# Nanobody substitutions against a bacterial SCP2 domain-containing protein

Target, a bacterial SCP2 domain-containing protein: MEFTALLSFLVSIFDGAAKTNENFKKFLMGHECAIVIKTKDNKLGKRFIFKGGQFSADDALSDFDAAMVWSDETTAFNGMKDGEEGIKRALQNHFVSIDGKVHDFTWFGAVLKFCTT

Starting nanobody, numbered sequentially along its chain: QLQLVESGGGLVQAGGSLRLSCTASGRVNTMGWFRQGPGKEREFVALIFGSRRKHYYADSVKGRFTISRDNAKNTLYLQMNSLKSEDTAVYYCAADSDKSEGTPIDLYWGKGTRVTVSS

Modelled complex:
Amino acid sequence: MEFTALLSFLVSIFDGAAKTNENFKKFLMGHECAIVIKTKDNKLGKRFIFKGGQFSADDALSDFDAAMVWSDETTAFNGMKDGEEGIKRALQNHFVSIDGKVHDFTWFGAVLKFCTT
Amino acid sequence: QLQLVESGGGLVQAGGSLRLSCTASGRVNTMGWFRQGPGKEREFVALIFGSRRKHYYADSVKGRFTISRDNAKNTLYLQMNSLKSEDTAVYYCAADSDKSEGTPIDLYWGKGTRVTVSS
Repeated sequence: MEFTALLSFLVSIFDGAAKTNENFKKFLMGHECAIVIKTKDNKLGKRFIFKGGQFSADDALSDFDAAMVWSDETTAFNGMKDGEEGIKRALQNHFVSIDGKVHDFTWFGAVLKFCTT
Repeated sequence: QLQLVESGGGLVQAGGSLRLSCTASGRVNTMGWFRQGPGKEREFVALIFGSRRKHYYADSVKGRFTISRDNAKNTLYLQMNSLKSEDTAVYYCAADSDKSEGTPIDLYWGKGTRVTVSS
């Protein structure tokens, strides 16, 4: 499956949770950041924006607090489709790197976990 | 590995109805449907969160499509009514696995099922 489709799924999860889960909105009030997940060539990606207890997304790949930067689209999809284990392997093999504030990226993971329980 | 298997696609006349199914091989939390039309990017259709109390729909399908889940069968459904030619697409099931700690992203996709709506 395409990397872009996976990013759209993430956007849909966060957007849906922000509109239907009051505890998730309260959780989002506690932190603000912009997270980018992208390919190194800057051709594909998504920016995830958490501000004022709200969520939004756009196609800008700059102006972020943290970015997950994948070597290419195929590597990104293969890594991310396998969840945590896929990302751990990708980090170990240098297929992906974290650019910027790593703490904000780990918060991004907590956001995803919160909105799916 | 969690597997998602879609079924129920086919050819249908505009104005008709079709019901898609997606069976998961393991525990899942949030599930949803996406679709990819000819020459288009994959787009969101509908989500159902693990609580089953909350559904979320793309504007283009509200009022026509209904997402539901049968936990006993571990199966997600999409009831599609009042179908339009614009609904022609490959429909993909997607899910977040209900499982192991620590992962920020744990998403799985089915192989898709084709829906063709003829005029």

Every structure and every effect on binding described here was computed rather than measured.

## The binder's CDR2 and CDR3 loops

The first variant carried Phe49Asn in the binder's CDR2, and the prediction read as a loss for binding. An aromatic ring gave way to a small polar amide. Neither this variant nor the starting nanobody could be placed reliably on the target, so no contact explained the loss. The starting sequence remained the working design.

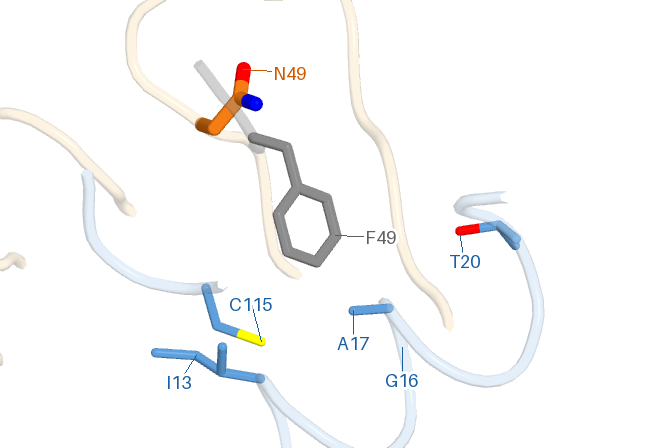
Phe49Asn near target Ile13, Ala17 and Cys115, with the old side chain gray, the new one orange and target residues blue. Only one of the repeated predictions is pictured each time, with dashes for its possible hydrogen bonds; the discussion ignores those that don't recur across predictions.

Given Thr103Asn in CDR3, the binder was expected to bind the target worse. The substitution exchanged a branched, hydroxyl-bearing side chain for an amide. The binding geometry stayed uncertain, leaving the cause open, and Thr103 was retained.

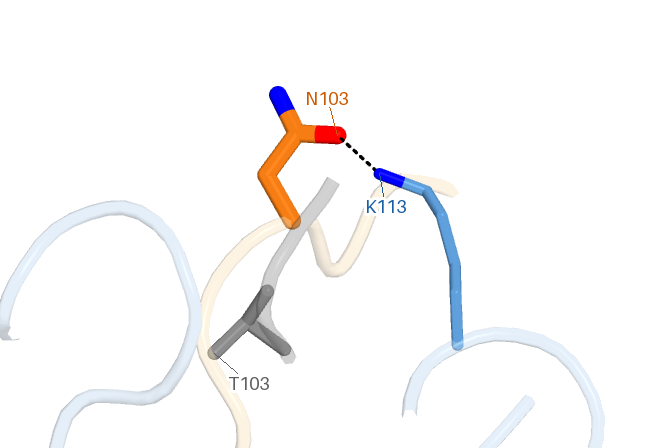
Thr103Asn near target Lys113, with the old binder laid onto the new pose.

The predicted effect of Ala94Phe with Leu107Ile was detrimental. These substitutions added bulk at one end of CDR3 and moved a side-chain branch at the other. With no dependable complex before or after, neither could be singled out, and both were dropped.

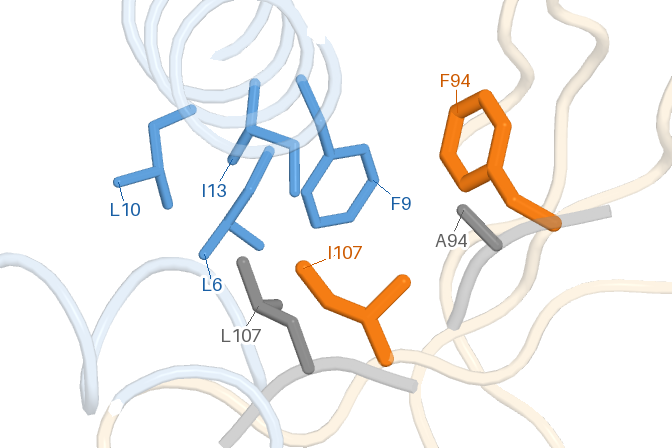
Ala94Phe and Leu107Ile near target Leu6, Phe9, Leu10 and Ile13.

In the presence of Leu107Phe, modelled binding appeared enhanced. The nanobody now took up a well-defined position, with its Phe107 against target Leu6, Phe9 and Phe77. A flat aromatic ring probably suited this hydrophobic helical surface better than a branched aliphatic group. This variant became the working design.

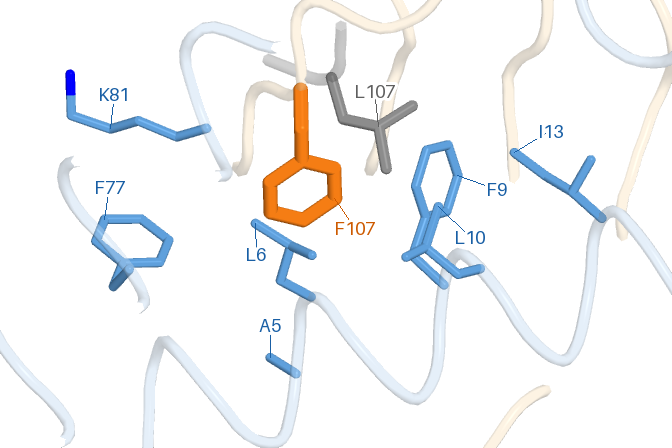
Leu107Phe near target Leu6, Phe9, Phe77 and Lys81.

## Along the target's N-terminal helix

Next came Tyr56Phe with Ala94Gly, which diminished predicted binding. Binder Tyr56, just beyond the CDR2 turn, had hydrogen-bonded to target Asp15 and Lys19, while binder Ala94 had touched target Phe9. The variant lacked both the hydroxyl and the methyl group, and its placement became uncertain. Either removal could have mattered, and neither was kept.

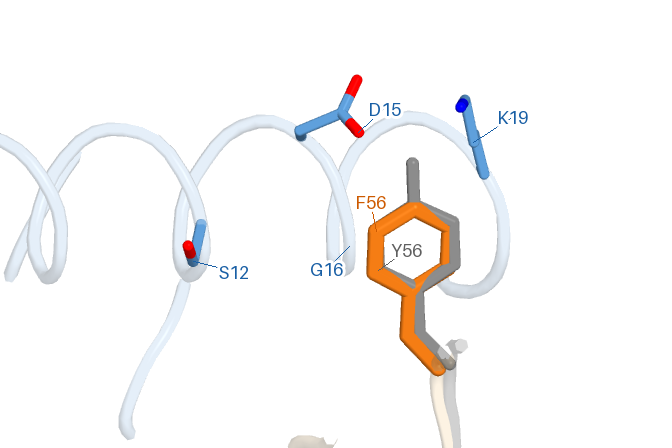
Tyr56Phe near target Asp15, Gly16 and Lys19.

By the calculation, Thr30Ser in CDR1 appeared to compromise binding. Binder Thr30 had only grazed target Ile13, yet removing its methyl group left no reliable binding mode. So faint a contact did not readily explain the result. Threonine stayed.

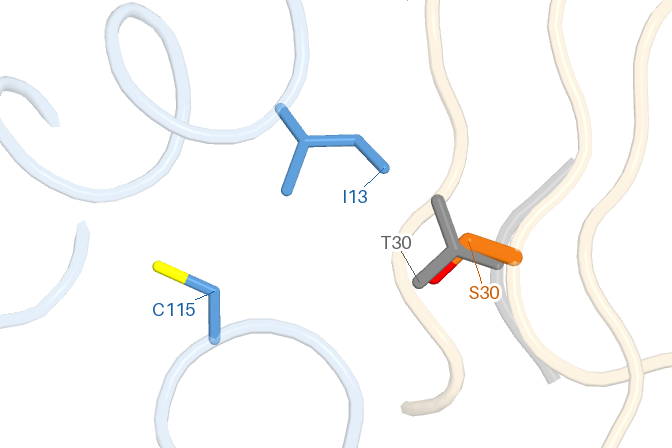
Thr30Ser near target Ile13 and Cys115.

Leu47Met with Phe49Tyr amounted to a large predicted loss for binding. Binder Leu47 had rested against target Ser12 and Ile13, and binder Phe49 against target Ile13, Gly16 and Ala17. The variant could not be positioned with confidence and was discarded. A hydroxyl might have been unwelcome on that nonpolar patch, but the more flexible methionine could also have been responsible.

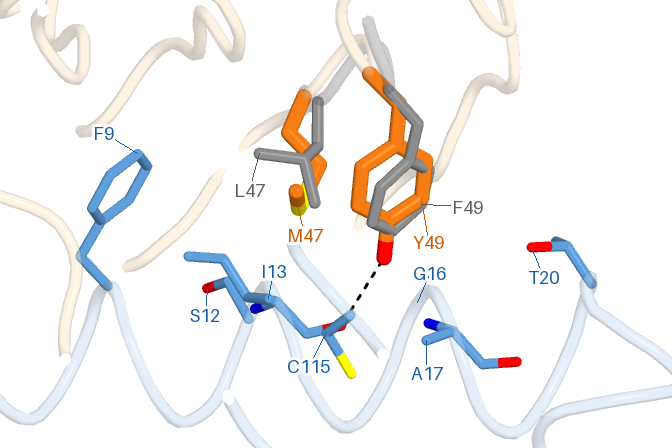
Leu47Met and Phe49Tyr near target Ser12, Ile13, Gly16 and Ala17.

## Around the target's loops

With Lys54Arg and Gly102Glu, the binder was predicted to bind better. In CDR2, Arg54 kept the lysine's contact with target Thr20 and also reached Asn21. In CDR3, where glycine had merely brushed target Glu84, Glu102 formed a salt bridge with target Lys88, although it lay near the like charge of Glu84.

The whole nanobody also shifted. Its Arg42 paired with target Glu2, its Ile105 met target Met80, and its Asp96 moved from target Phe9 to Thr116, while its Phe107 left target Phe77. The gain could not be assigned to either substitution alone, and both entered the working design.

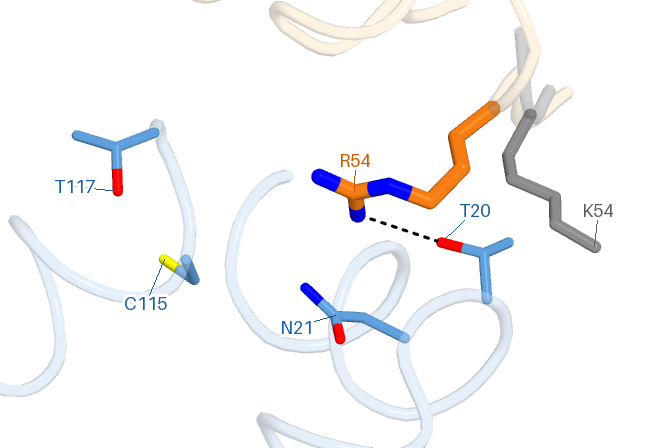
Lys54Arg near target Thr20 and Asn21.

The computed effect of Asp106Tyr in CDR3 was strongly favorable. The aspartate had touched target Gly83, whereas the tyrosine lay against target Asp82 and hydrogen-bonded to Glu85. Replacing a negative charge with a neutral ring plausibly relieved repulsion from this acidic stretch. Elsewhere, target Lys113 gained a salt bridge with binder Asp98 and hydrogen bonds to the CDR3 backbone, although binder Arg42 lost its salt bridge. Tyr106 was carried forward.

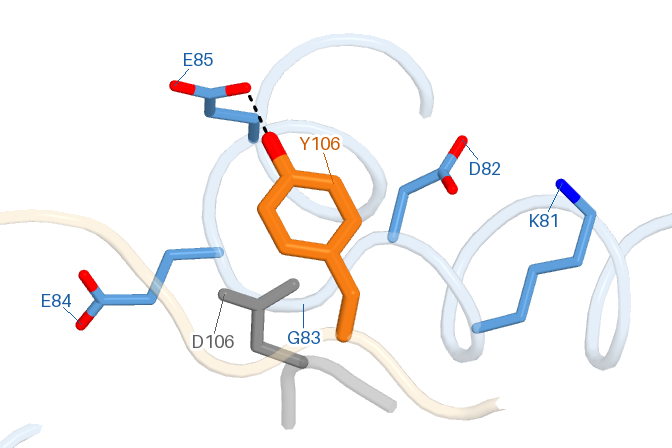
Asp106Tyr near target Asp82, Gly83, Glu84 and Glu85.

## The binder's helix-facing side chains

With Leu47His present, predicted binding appeared greatly diminished. Binder Leu47, on the strand leading into CDR2, had contacted target Phe9, Ser12 and Ile13. The histidine variant had no well-defined placement, perhaps because a polar ring matched that largely nonpolar surface poorly. Leucine was retained.

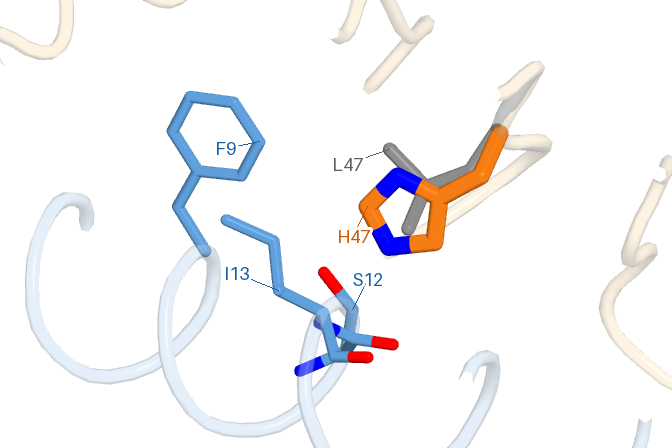
Leu47His near target Phe9, Ser12 and Ile13, with the variant laid onto the earlier design's pose.

The next variant carried Tyr56Pro, and computed binding fell sharply. Binder Tyr56 had covered target Asp15, Gly16 and Lys19, hydrogen-bonding to the charged residues. Proline offered neither that reach nor a hydroxyl, and it may also have distorted the binder's strand. No trustworthy complex emerged, and Tyr56 stayed.

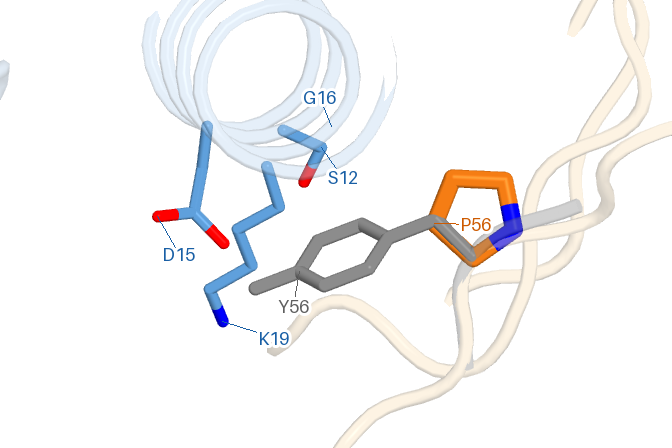
Tyr56Pro near target Ser12, Asp15, Gly16 and Lys19.

According to the modelling, Phe107Tyr appeared to compromise binding severely. Binder Phe107 had nestled among target Leu6, Phe9, Leu10, Lys81 and Leu112, with a main-chain hydrogen bond to Lys81. Adding only a hydroxyl made the binding mode uncertain, possibly because burying a polar group there was costly. The working design kept phenylalanine.

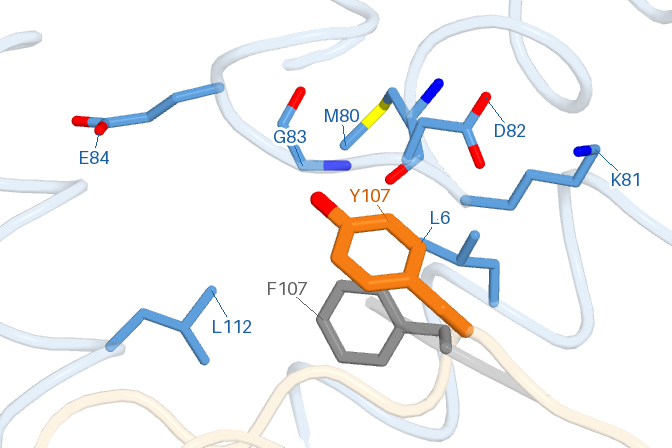
Phe107Tyr near target Leu6, Lys81 and Leu112, with the variant laid onto the earlier design's pose.

## Between the target's helices

Pro104Trp in CDR3 came out as a large predicted gain for binding. The proline had lain along target Gly83, Glu84 and Glu85. Tryptophan still touched Gly83 and Glu84 but extended to target Met80, Ile87, Phe108, Gly109 and Leu112, and it hydrogen-bonded to the Met80 backbone. The indole seemed to fill a hydrophobic pocket beyond proline's reach while finding a partner for its NH group. Binder Phe49 also gained contact with target Cys115, although binder Phe107 lost target Leu112. This became the working design.

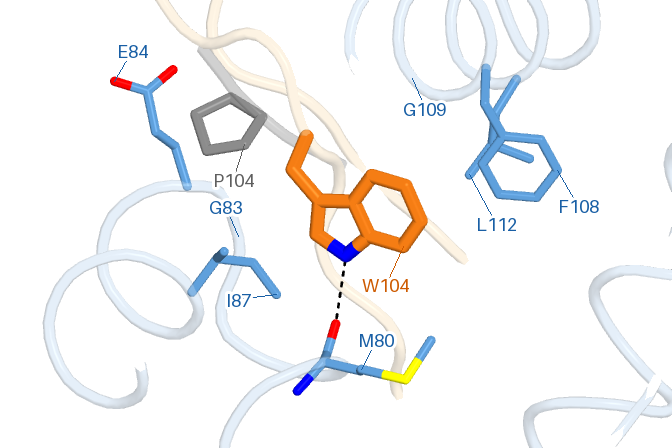
Pro104Trp near target Met80, Ile87, Phe108 and Leu112.

Given Phe49Asn and Ile105Pro together, the binder was expected to bind worse. Its Phe49 had covered target Ile13, Gly16, Ala17 and Cys115, whereas asparagine made no lasting contact. Binder Pro105 preserved the main-chain hydrogen bond with target Gly83 and the contact with Leu112, but no longer touched Lys113. Losing the ring probably contributed, since Phe49Asn alone had been unfavorable in the starting design, but the effects were not separated here. Both substitutions were dropped.

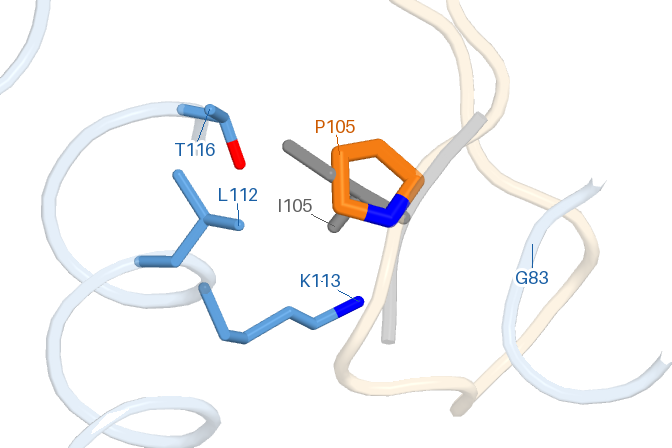
Ile105Pro near target Gly83, Leu112 and Lys113.

The modelled effect of Tyr56Gln with Phe107Trp was strongly detrimental. Binder Gln56 touched only target Gly16, giving up tyrosine's contact with Asp15 and its hydrogen bond to Lys19. Binder Trp107 kept the phenylalanine's partners and added target Ile13 and Leu112, but binder Trp104 lost its hydrogen bond to target Met80, and hydrogen bonds from CDR3 to target Glu84 were lost too. The larger ring may have disturbed the loop, though the glutamine could equally have caused the decline. Neither was kept.

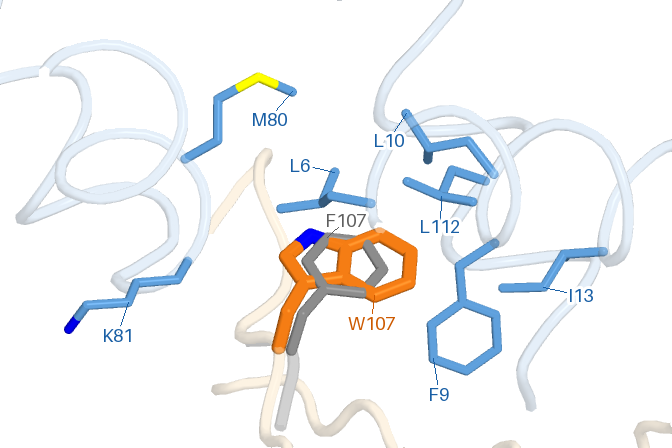
Phe107Trp near target Leu6, Phe9, Leu10, Ile13 and Leu112.

## Near the target's C-terminal end

In the presence of Asp96Leu, early in CDR3, computed binding appeared diminished. Leucine kept the aspartate's contact with target Thr116 and added Phe9 and Ile13, while binder Ile105 lost touch with target Lys113. Extra hydrophobic contact would ordinarily be expected to help, so these changes did not clearly explain the outcome. Asp96 stayed.

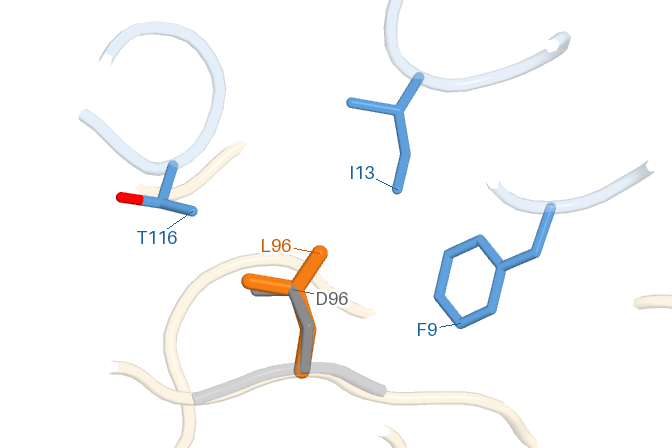
Asp96Leu near target Phe9, Ile13 and Thr116.

Leu47Tyr was then examined with Thr103Lys. Predicted binding was greatly diminished. Binder Leu47 had touched target Ser12, and binder Thr103 had hydrogen-bonded to target Glu84 through both backbone and side chain. The variant lacked a dependable placement and was set aside. Crowding by tyrosine or loss of the threonine hydroxyl could have been responsible, even though lysine offered a charge complementary to the glutamate.

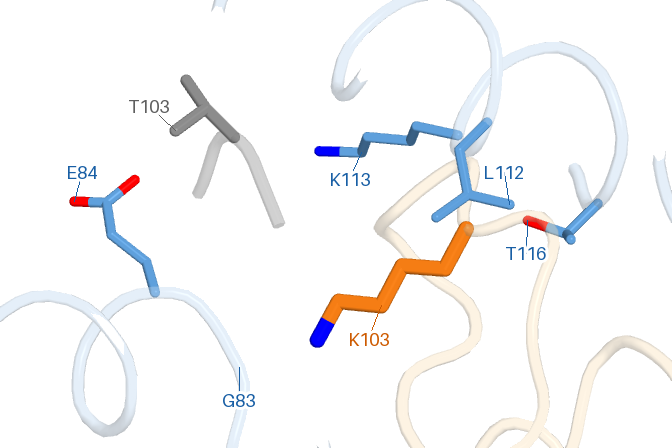
Thr103Lys near target Glu84 and Lys113, with the variant laid onto the earlier design's pose.

As calculated, Thr30Arg appeared to compromise binding heavily. Binder Thr30 had only skimmed target Phe9 and Thr116. Arginine reached target Ile13, Cys115 and Thr116 and hydrogen-bonded to the Cys115 backbone. However, binder Asn29 and Asp96 both lost target Thr116, and binder Glu102 lost its hydrogen bond to target Glu84. The long side chain may have made its contacts at its neighbors' expense, and it was not adopted.

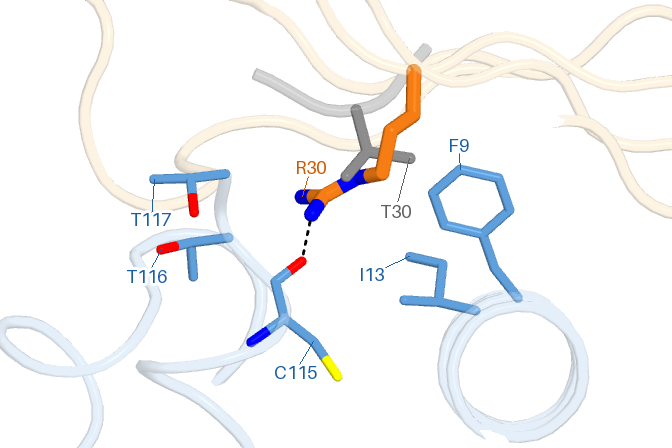
Thr30Arg near target Ile13, Cys115 and Thr116.

Asn29Tyr in CDR1 registered as a large loss in predicted binding. The asparagine had rested on target Thr116, and with tyrosine the complex could no longer be modelled confidently. The ring may have been too bulky, though the contacts did not establish a cause. Asn29 was retained.

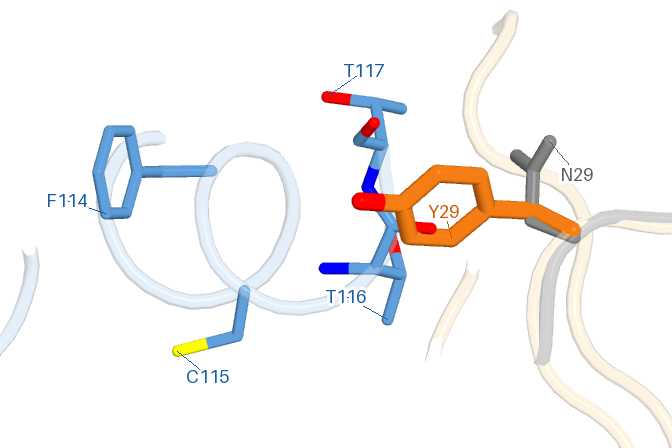
Asn29Tyr near target Cys115, Thr116 and Thr117, with the variant laid onto the earlier design's pose.

## The interface as a whole

The best design combined Lys54Arg, Gly102Glu, Pro104Trp, Asp106Tyr and Leu107Phe. It had a confidently modelled interface and was predicted to bind far better than the starting nanobody.

Final sequence: QLQLVESGGGLVQAGGSLRLSCTASGRVNTMGWFRQGPGKEREFVALIFGSRRRHYYADSVKGRFTISRDNAKNTLYLQMNSLKSEDTAVYYCAADSDKSEETWIYFYWGKGTRVTVSS

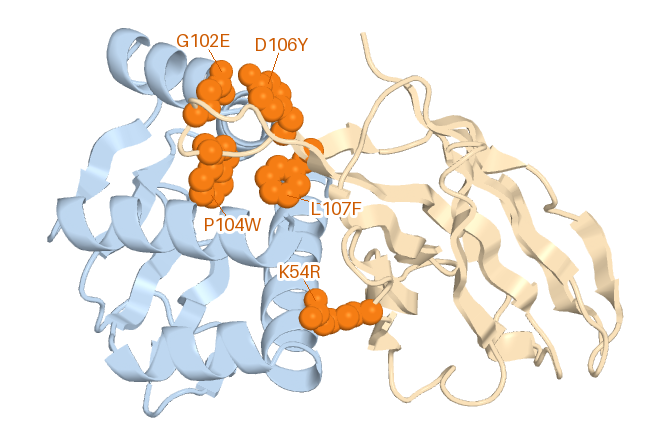
The whole final complex, with the target pale blue, the binder pale orange and side chains that differ from the start shown as orange spheres.

The predictions favored an aromatic CDR3, with each ring suited to its surroundings. Binder position 104 did best with tryptophan, reaching among target Met80, Ile87, Phe108 and Leu112. Position 106 preferred tyrosine to aspartate beside the target's acidic stretch, and position 107 preferred phenylalanine against target Leu6, Phe9 and Leu10.

Along the target's N-terminal helix, the predictions favored keeping the binder's nonpolar Leu47 and Phe49, together with Tyr56 and its hydrogen bond to target Lys19. Binder Arg54 and Glu102 were supported only as a pair, and polar contacts from CDR3 to target Glu84 and Lys113 completed the modelled interface.

The changes to avoid in the binder, by these predictions, were added polarity at positions 47, 49 and 107, proline at 56, and bulky side chains at 29 and 30. Even modest replacements of Thr30 and Thr103 were disfavored, as was leucine at 96, where touching more of the target did not improve predicted binding.